The target is the SKP1 component dimerisation domain-containing protein from Nosema, possibly just one domain of it.

Target sequence: MLIIKTIDGVEKHLEGAHLSKSLLFKHLSLLKSHNPLDILVSSEILDQIIRFMEIDTNVLSAQYTPLDIKFKTCDFDFFSDCTNNTLVELCNASNYLNYPYLLELTCKILANRMQYRPTEELRELIGQGNEIIEDTDDDINKELEWLSSSE

Our starting minibinder: SKEKLKKAVRELAEYLKKELSKENFDEFIRLLKEFLSNIKNGKSKETVGDVFEDIFLLIRDNGVDTSLAMKVKMHVFHFN

Every structure and every verdict on binding here comes from computation rather than experiment.

Round one makes three substitutions in the binder, K17→H + K43→I + V76→L. K17 hydrogen-bonds to target S150 and the backbone of L147, K43 grazes target I132, and V76, in helix 4, shares a backbone hydrogen bond with target I133. Placed in the starting design, this set shifts predicted binding unfavorably, so we drop it. Those hydrogen bonds disappear, and the new residues touch the target lightly at most. That may explain the loss, though we can't assign it to one substitution.

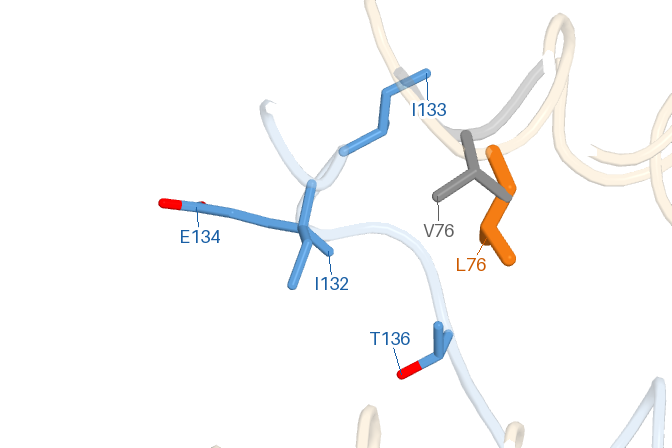
V76→L beside target I132, I133, E134 and T136, with the old side chain gray, the new one orange and the target's residues blue. Only one of the repeated predictions is pictured each time, with dashes for its possible hydrogen bonds; the discussion ignores those that don't recur across predictions.

Round two tries E11→R + L32→Q. E11, in helix 1, rests against target P66, and L32, in helix 2, against target L144. The thing to know about this pair is that it weakens the modelled interaction. Both new residues keep the same partners, so their contacts don't explain it. Perhaps polar glutamine is a poorer neighbour for the target's leucine. We stay with the starting design.

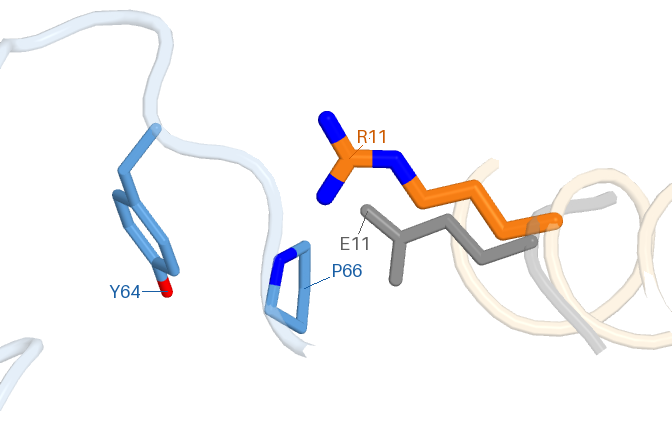
E11→R beside target Y64 and P66.

Round three is a single substitution, F56→Y, in helix 3, where the phenylalanine lies against target M114 and L122. Our model estimates that it boosts binding. Tyrosine holds both partners and also reaches target I126. No new hydrogen bond appears for its hydroxyl, so the likely benefit is a ring that sits better on this hydrophobic patch. This becomes the best design so far.

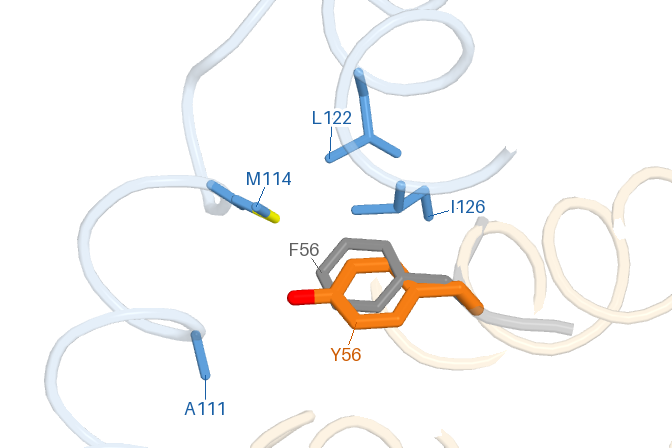
F56→Y among target A111, M114, L122 and I126.

Round four takes us to helix 4, with K73→F + H78→F. K73 leans on target I126 and hydrogen-bonds to its backbone, while H78 touches target I133 and pairs backbones with E131. Placed in the best design so far, the two shift predicted binding favorably. F73 now meets target L122, L125 and I126. F78 settles against target V88, L125, Q128 and G129, and its backbone bonds to N130. Burying two rings among largely nonpolar side chains probably drives the gain, though we can't divide the credit. We carry both forward.

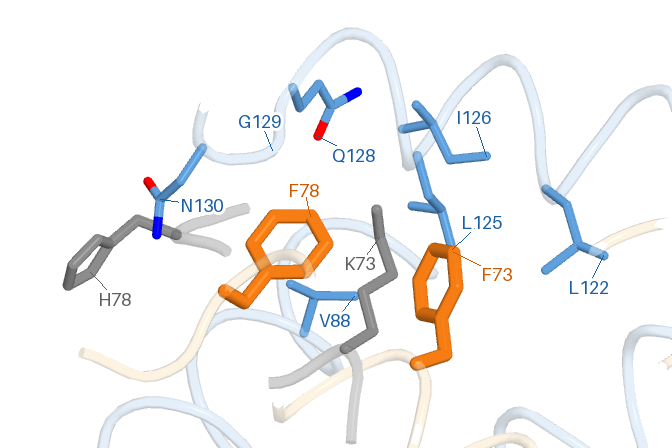
K73→F + H78→F with target V88, L122, L125, I126, Q128, G129 and N130.

In round five we have V48→T + G49→L + R60→K, all in helix 3. V48 contacts target I132, G49 skims target I126, and R60 touches target P118 while bonding to the backbone of Q115. What matters about this trio is that it leaves the computed interaction about where it was. L49 reaches target L122, R123 and I126, T48 mostly lets go of I132, and K60 preserves the backbone bond. Gains and losses may cancel, and we keep none of the three.

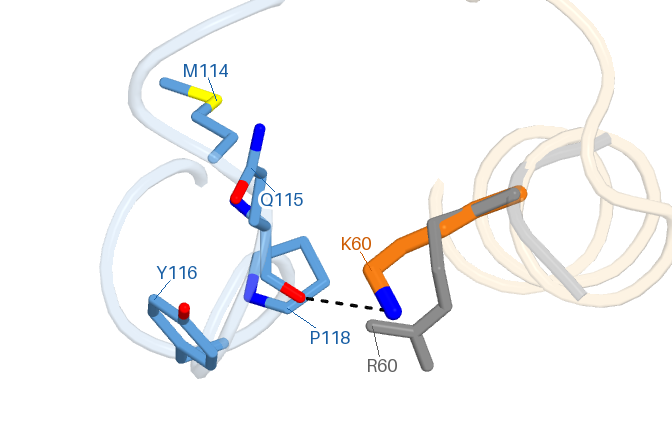
R60→K near target M114, Q115, Y116 and P118.

Round six is I39→N, replacing a helix 2 residue that sits against target I132. Our model estimates essentially no change in binding. The asparagine only brushes target E134, while contacts elsewhere come and go. The isoleucine's contact seems dispensable, but with nothing gained, I39 stays.

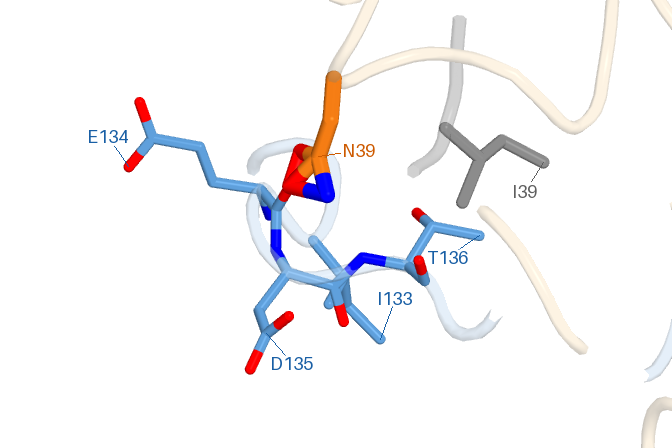
I39→N near target I133, E134, D135 and T136, with the old binder laid onto the new pose.

Round seven is F77→N. This helix 4 ring lies against target I126 and I132, and its backbone bonds to target N130. In the best design so far, the substitution shifts predicted binding sharply for the worse. Asparagine makes only glancing contact with target Q128, G129 and I132, and the binder as a whole moves. A small polar side chain presumably can't replace a ring that braces the binder against two isoleucines. We keep F77.

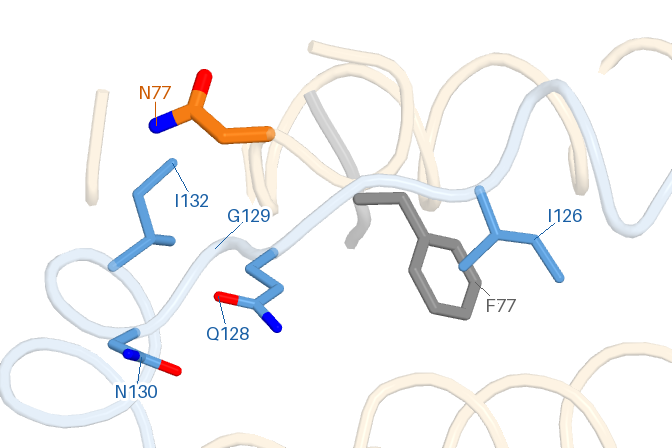
F77→N with target I126, Q128, G129, N130 and I132.

Round eight reverses a charge with K2→E. At the start of helix 1, K2 forms a salt bridge with target D135 and touches D139. The thing to know here is that the predicted interaction hardly changes. Glutamate ends up near target D135 and D137, where we would expect repulsion. Perhaps water screens the charges at this end of the helix. We don't adopt it.

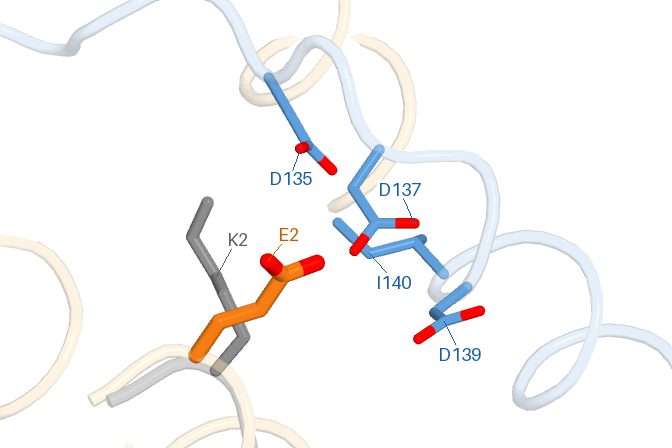
K2→E near target D135, D137, D139 and I140.

Round nine combines K4→R + K71→L + F79→Y. K4 only grazes target N95. K71, in helix 4, lies along target L103, E104 and C107, forming a salt bridge with E104. F79, in the binder's tail, contacts target C91, N92, N95 and L103. Our model estimates that the combination greatly diminishes binding. The binder shifts, with R4 on target Y64, L71 on target L67, C107 and K108, and Y79 retaining only L103. Leucine can't form the salt bridge, and tyrosine's hydroxyl may fit poorly. Either could contribute, and we discard the set.

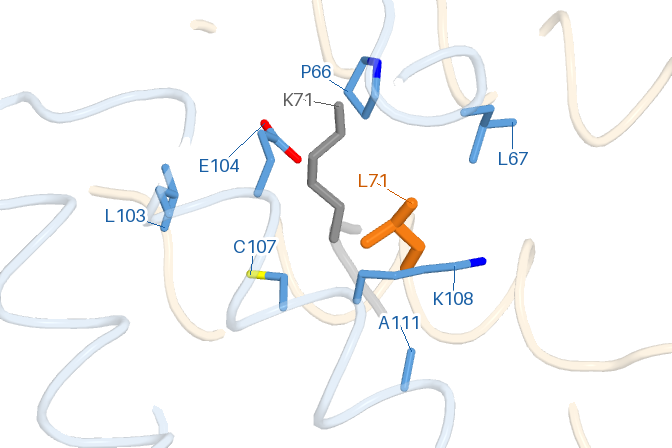
K71→L with target L67, L103, E104, C107 and K108.

Round ten is D65→R + F79→R. D65, in the loop before helix 4, forms a salt bridge with target K108, and F79 again starts against target C91, N92, N95 and L103. Put into the best design so far, this pair shifts predicted binding very unfavorably. The model can't place the binder reliably, so we have no new contacts to read. Plausibly, one arginine repels target K108 while the other brings charge into a site that suits a nonpolar group. Neither goes forward.

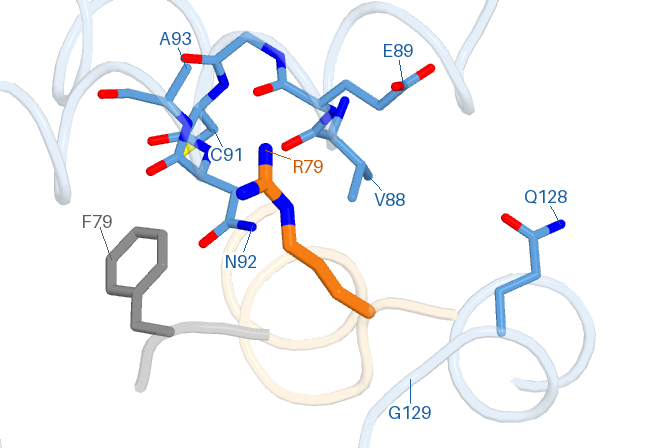
F79→R near target V88, C91 and N92, with the variant laid onto the earlier design's pose.

Round eleven tries K2→L, again replacing the lysine that pairs with target D135 and touches D139. The point about this substitution is that it leaves the modelled interaction more or less alone. Leucine rests against D135 without a salt bridge. Since positive, negative and nonpolar residues fare alike here, that bridge probably contributes little. K2 remains.

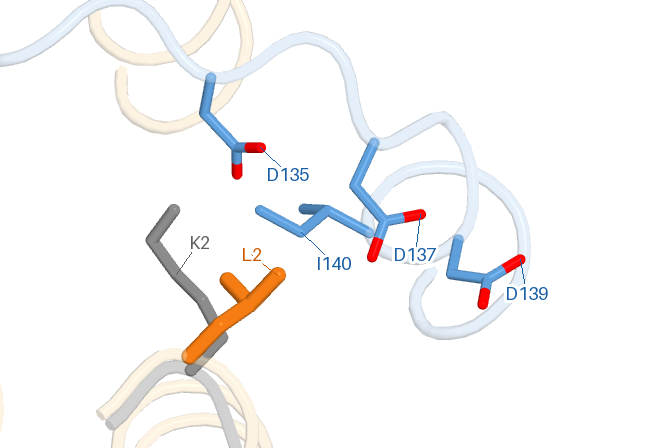
K2→L near target D135, D137, D139 and I140.

Round twelve is K2→L + F78→H + N80→S. K2 has its bridge to target D135, F78 sits against target V88, L125, Q128 and G129, and the terminal N80 hydrogen-bonds to target N130. Our model estimates that these diminish binding. Histidine returns to its earlier partners, target E131 and I133, and S80 finds no lasting contact. Because K2→L alone makes little difference, suspicion falls on losing the phenylalanine's packing, the N80 bond, or both. We set all three aside.

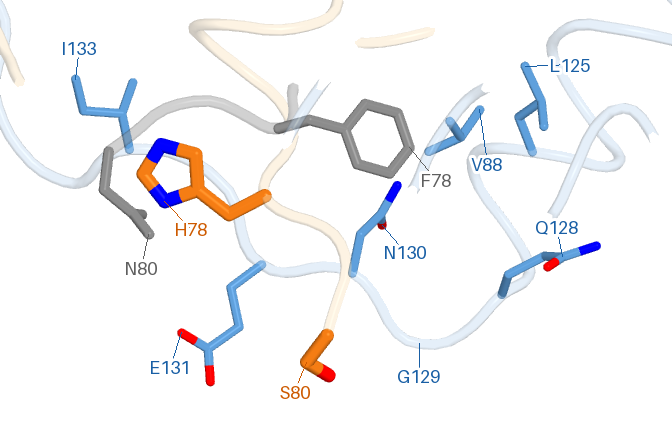
F78→H + N80→S with target V88, L125, N130, E131 and I133.

Round thirteen is S37→E, at a helix 2 position just within reach of target L144. Placed in the best design so far, it leaves predicted binding about where it was. Glutamate touches L144 just as faintly, suggesting that this position lies at the margin of the interface. We keep the serine.

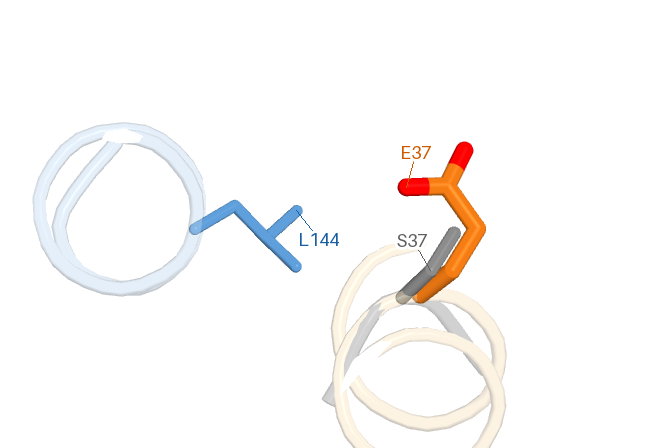
S37→E beside target L144.

Round fourteen is D50→E, in helix 3, where the aspartate makes slight contact with target R123. The thing to know is that the computed interaction stays much the same. The longer acid has no steady target partner, so its extra reach apparently buys no salt bridge. It isn't carried forward.

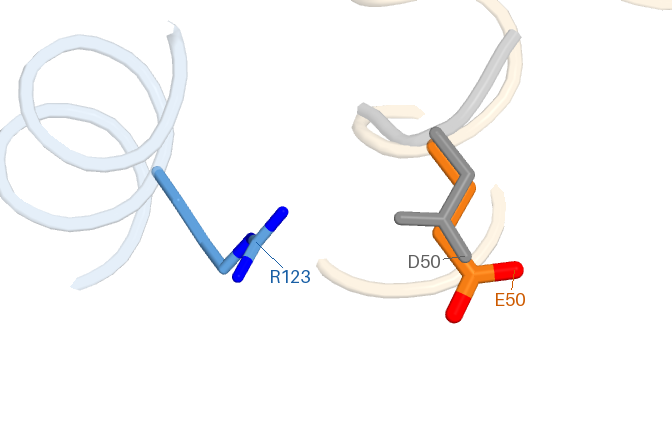
D50→E beside target R123.

Round fifteen is F52→Y, on a helix 3 ring that rests against target L122. Our model estimates no real change in binding. Tyrosine keeps that contact and adds none of its own, so the hydroxyl seems to be tolerated without being useful. F52 stays.

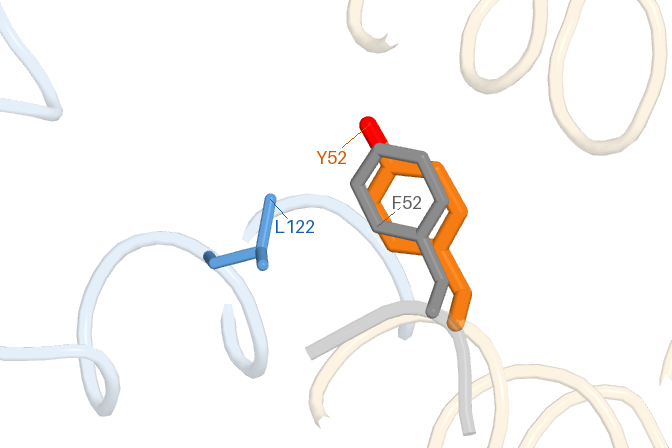
F52→Y beside target L122.

Round sixteen brings D50→Y + R60→L + F79→M. D50 skims target R123, R60 touches target P118 and bonds to the backbone of Q115, and F79 contacts target C91, N92, N95 and L103. Placed in the best design so far, the three shift predicted binding favorably. Y50 now lies against R123, L60 trades the hydrogen bond for packing against Q115 and P118, and M79 holds C91, N92 and N95. The backbone of binder F78 also gains a bond to target N92. An aromatic ring suits arginine's flat surface, and flexible methionine may let the tail settle, but no contribution is isolated. We carry all three forward.

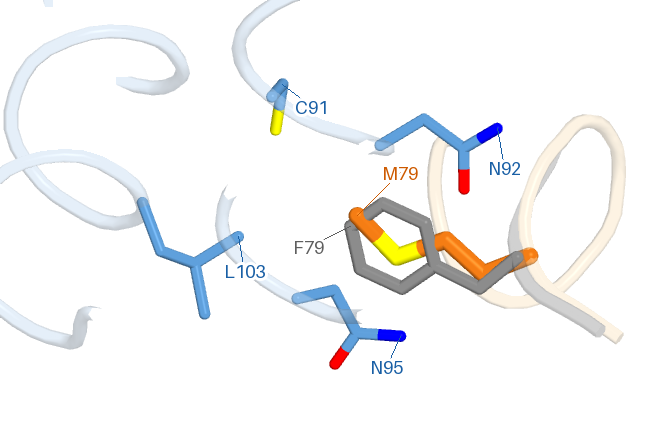
F79→M with target C91, N92, N95 and L103.

Round seventeen is S44→L + F78→L. S44, in the loop before helix 3, brushes target E131 and I132, while F78 contacts target V88, L125, Q128 and G129. The thing to know about this pair is that it greatly weakens the predicted interaction. L44 remains peripheral. L78 keeps V88, L125 and the backbone bond to N92, but loses Q128 and G129. That suggests position 78 needs the ring's breadth as well as its hydrophobicity, although L44 may share the blame. We take neither.

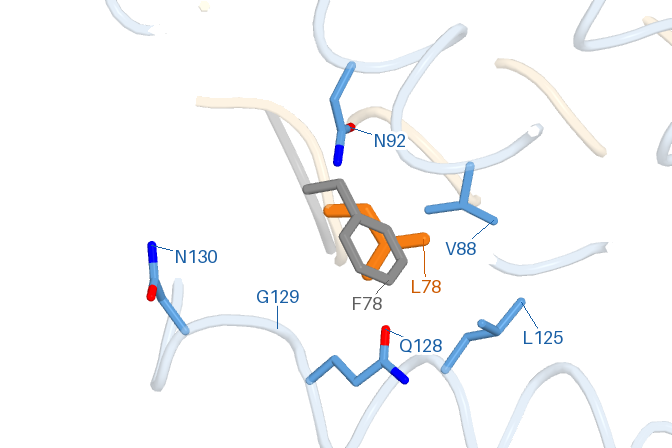
F78→L with target V88, N92, L125, Q128, G129 and N130.

Round eighteen is K6→N + V76→F. K6, in helix 1, lies against target E143, and V76 now only grazes target I132. Our model estimates that binding is about unchanged. N6 hydrogen-bonds to target D137 and F76 presses against I132, but binder K33 and K40 lose contacts, which may offset those gains. The best design so far stands.

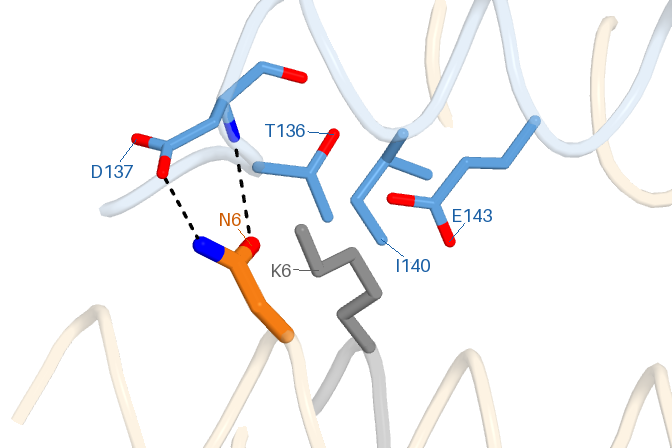
K6→N near target T136, D137, I140 and E143.

Round nineteen is R10→Y + G49→K + L60→P. R10, in helix 1, forms a salt bridge with target E143 and leans on W146. G49 skims target I126, and L60 rests against target Q115 and P118. In the best design so far, this set shifts predicted binding strongly for the worse, and we reject it. Y10 keeps only packing against E143, K49 meets target R123 and I126, and P60 has no stable contact. Proline may distort helix 3, but the lost salt bridge and a lysine beside an arginine are also plausible causes.

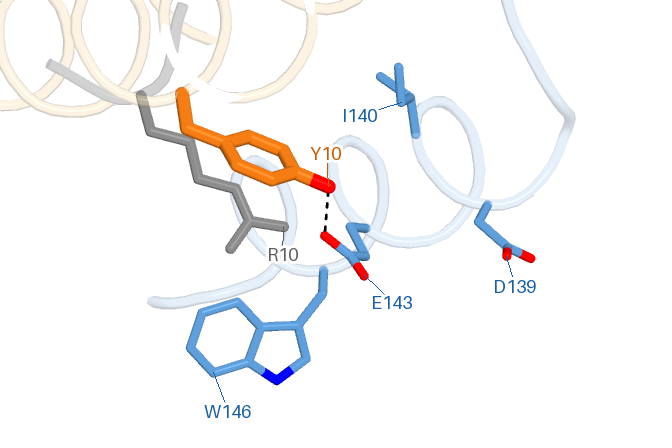
R10→Y near target D139, I140, E143 and W146.

So the best design overall comes from round sixteen. It carries D50→Y + F56→Y + R60→L + K73→F + H78→F + F79→M and is predicted to bind far better than the starting design, with a confidently modelled interface.

Its sequence is: SKEKLKKAVRELAEYLKKELSKENFDEFIRLLKEFLSNIKNGKSKETVGYVFEDIYLLILDNGVDTSLAMKVFMHVFFMN

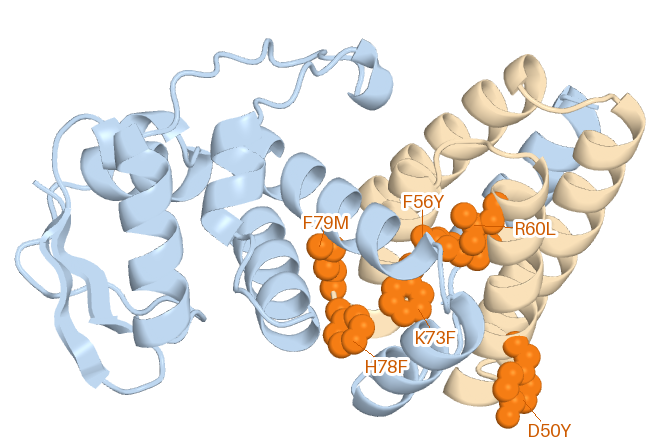
The whole final complex, with the target pale blue, the binder pale orange and the side chains that differ from the start as orange spheres.

What, then, does this target want from a binder? The predictions favor a broad, ring-rich face on helices 3 and 4. That means tyrosine at binder position 56, against target M114, P118 and L122, and phenylalanines at 73, 77 and 78, together covering target V88, L122, L125, I126 and I132. The cleanest evidence is for Y56 and F77, since each position is tested alone. Around that core, the predictions favor binder Y50, L60 and M79 as a group, facing target R123, P118 and C91 respectively.

The favored design also retains salt bridges from binder R10, D65 and K71 to target E143, K108 and E104, in that order. Variants replacing them are predicted to bind much worse, though always with other substitutions present. Binder positions 2, 37 and 39 look forgiving, and 52 accepts either ring tried. What the predictions discourage is a small polar residue at 77 and, less certainly, histidine or leucine at 78, arginine or tyrosine at 79, and proline at 60.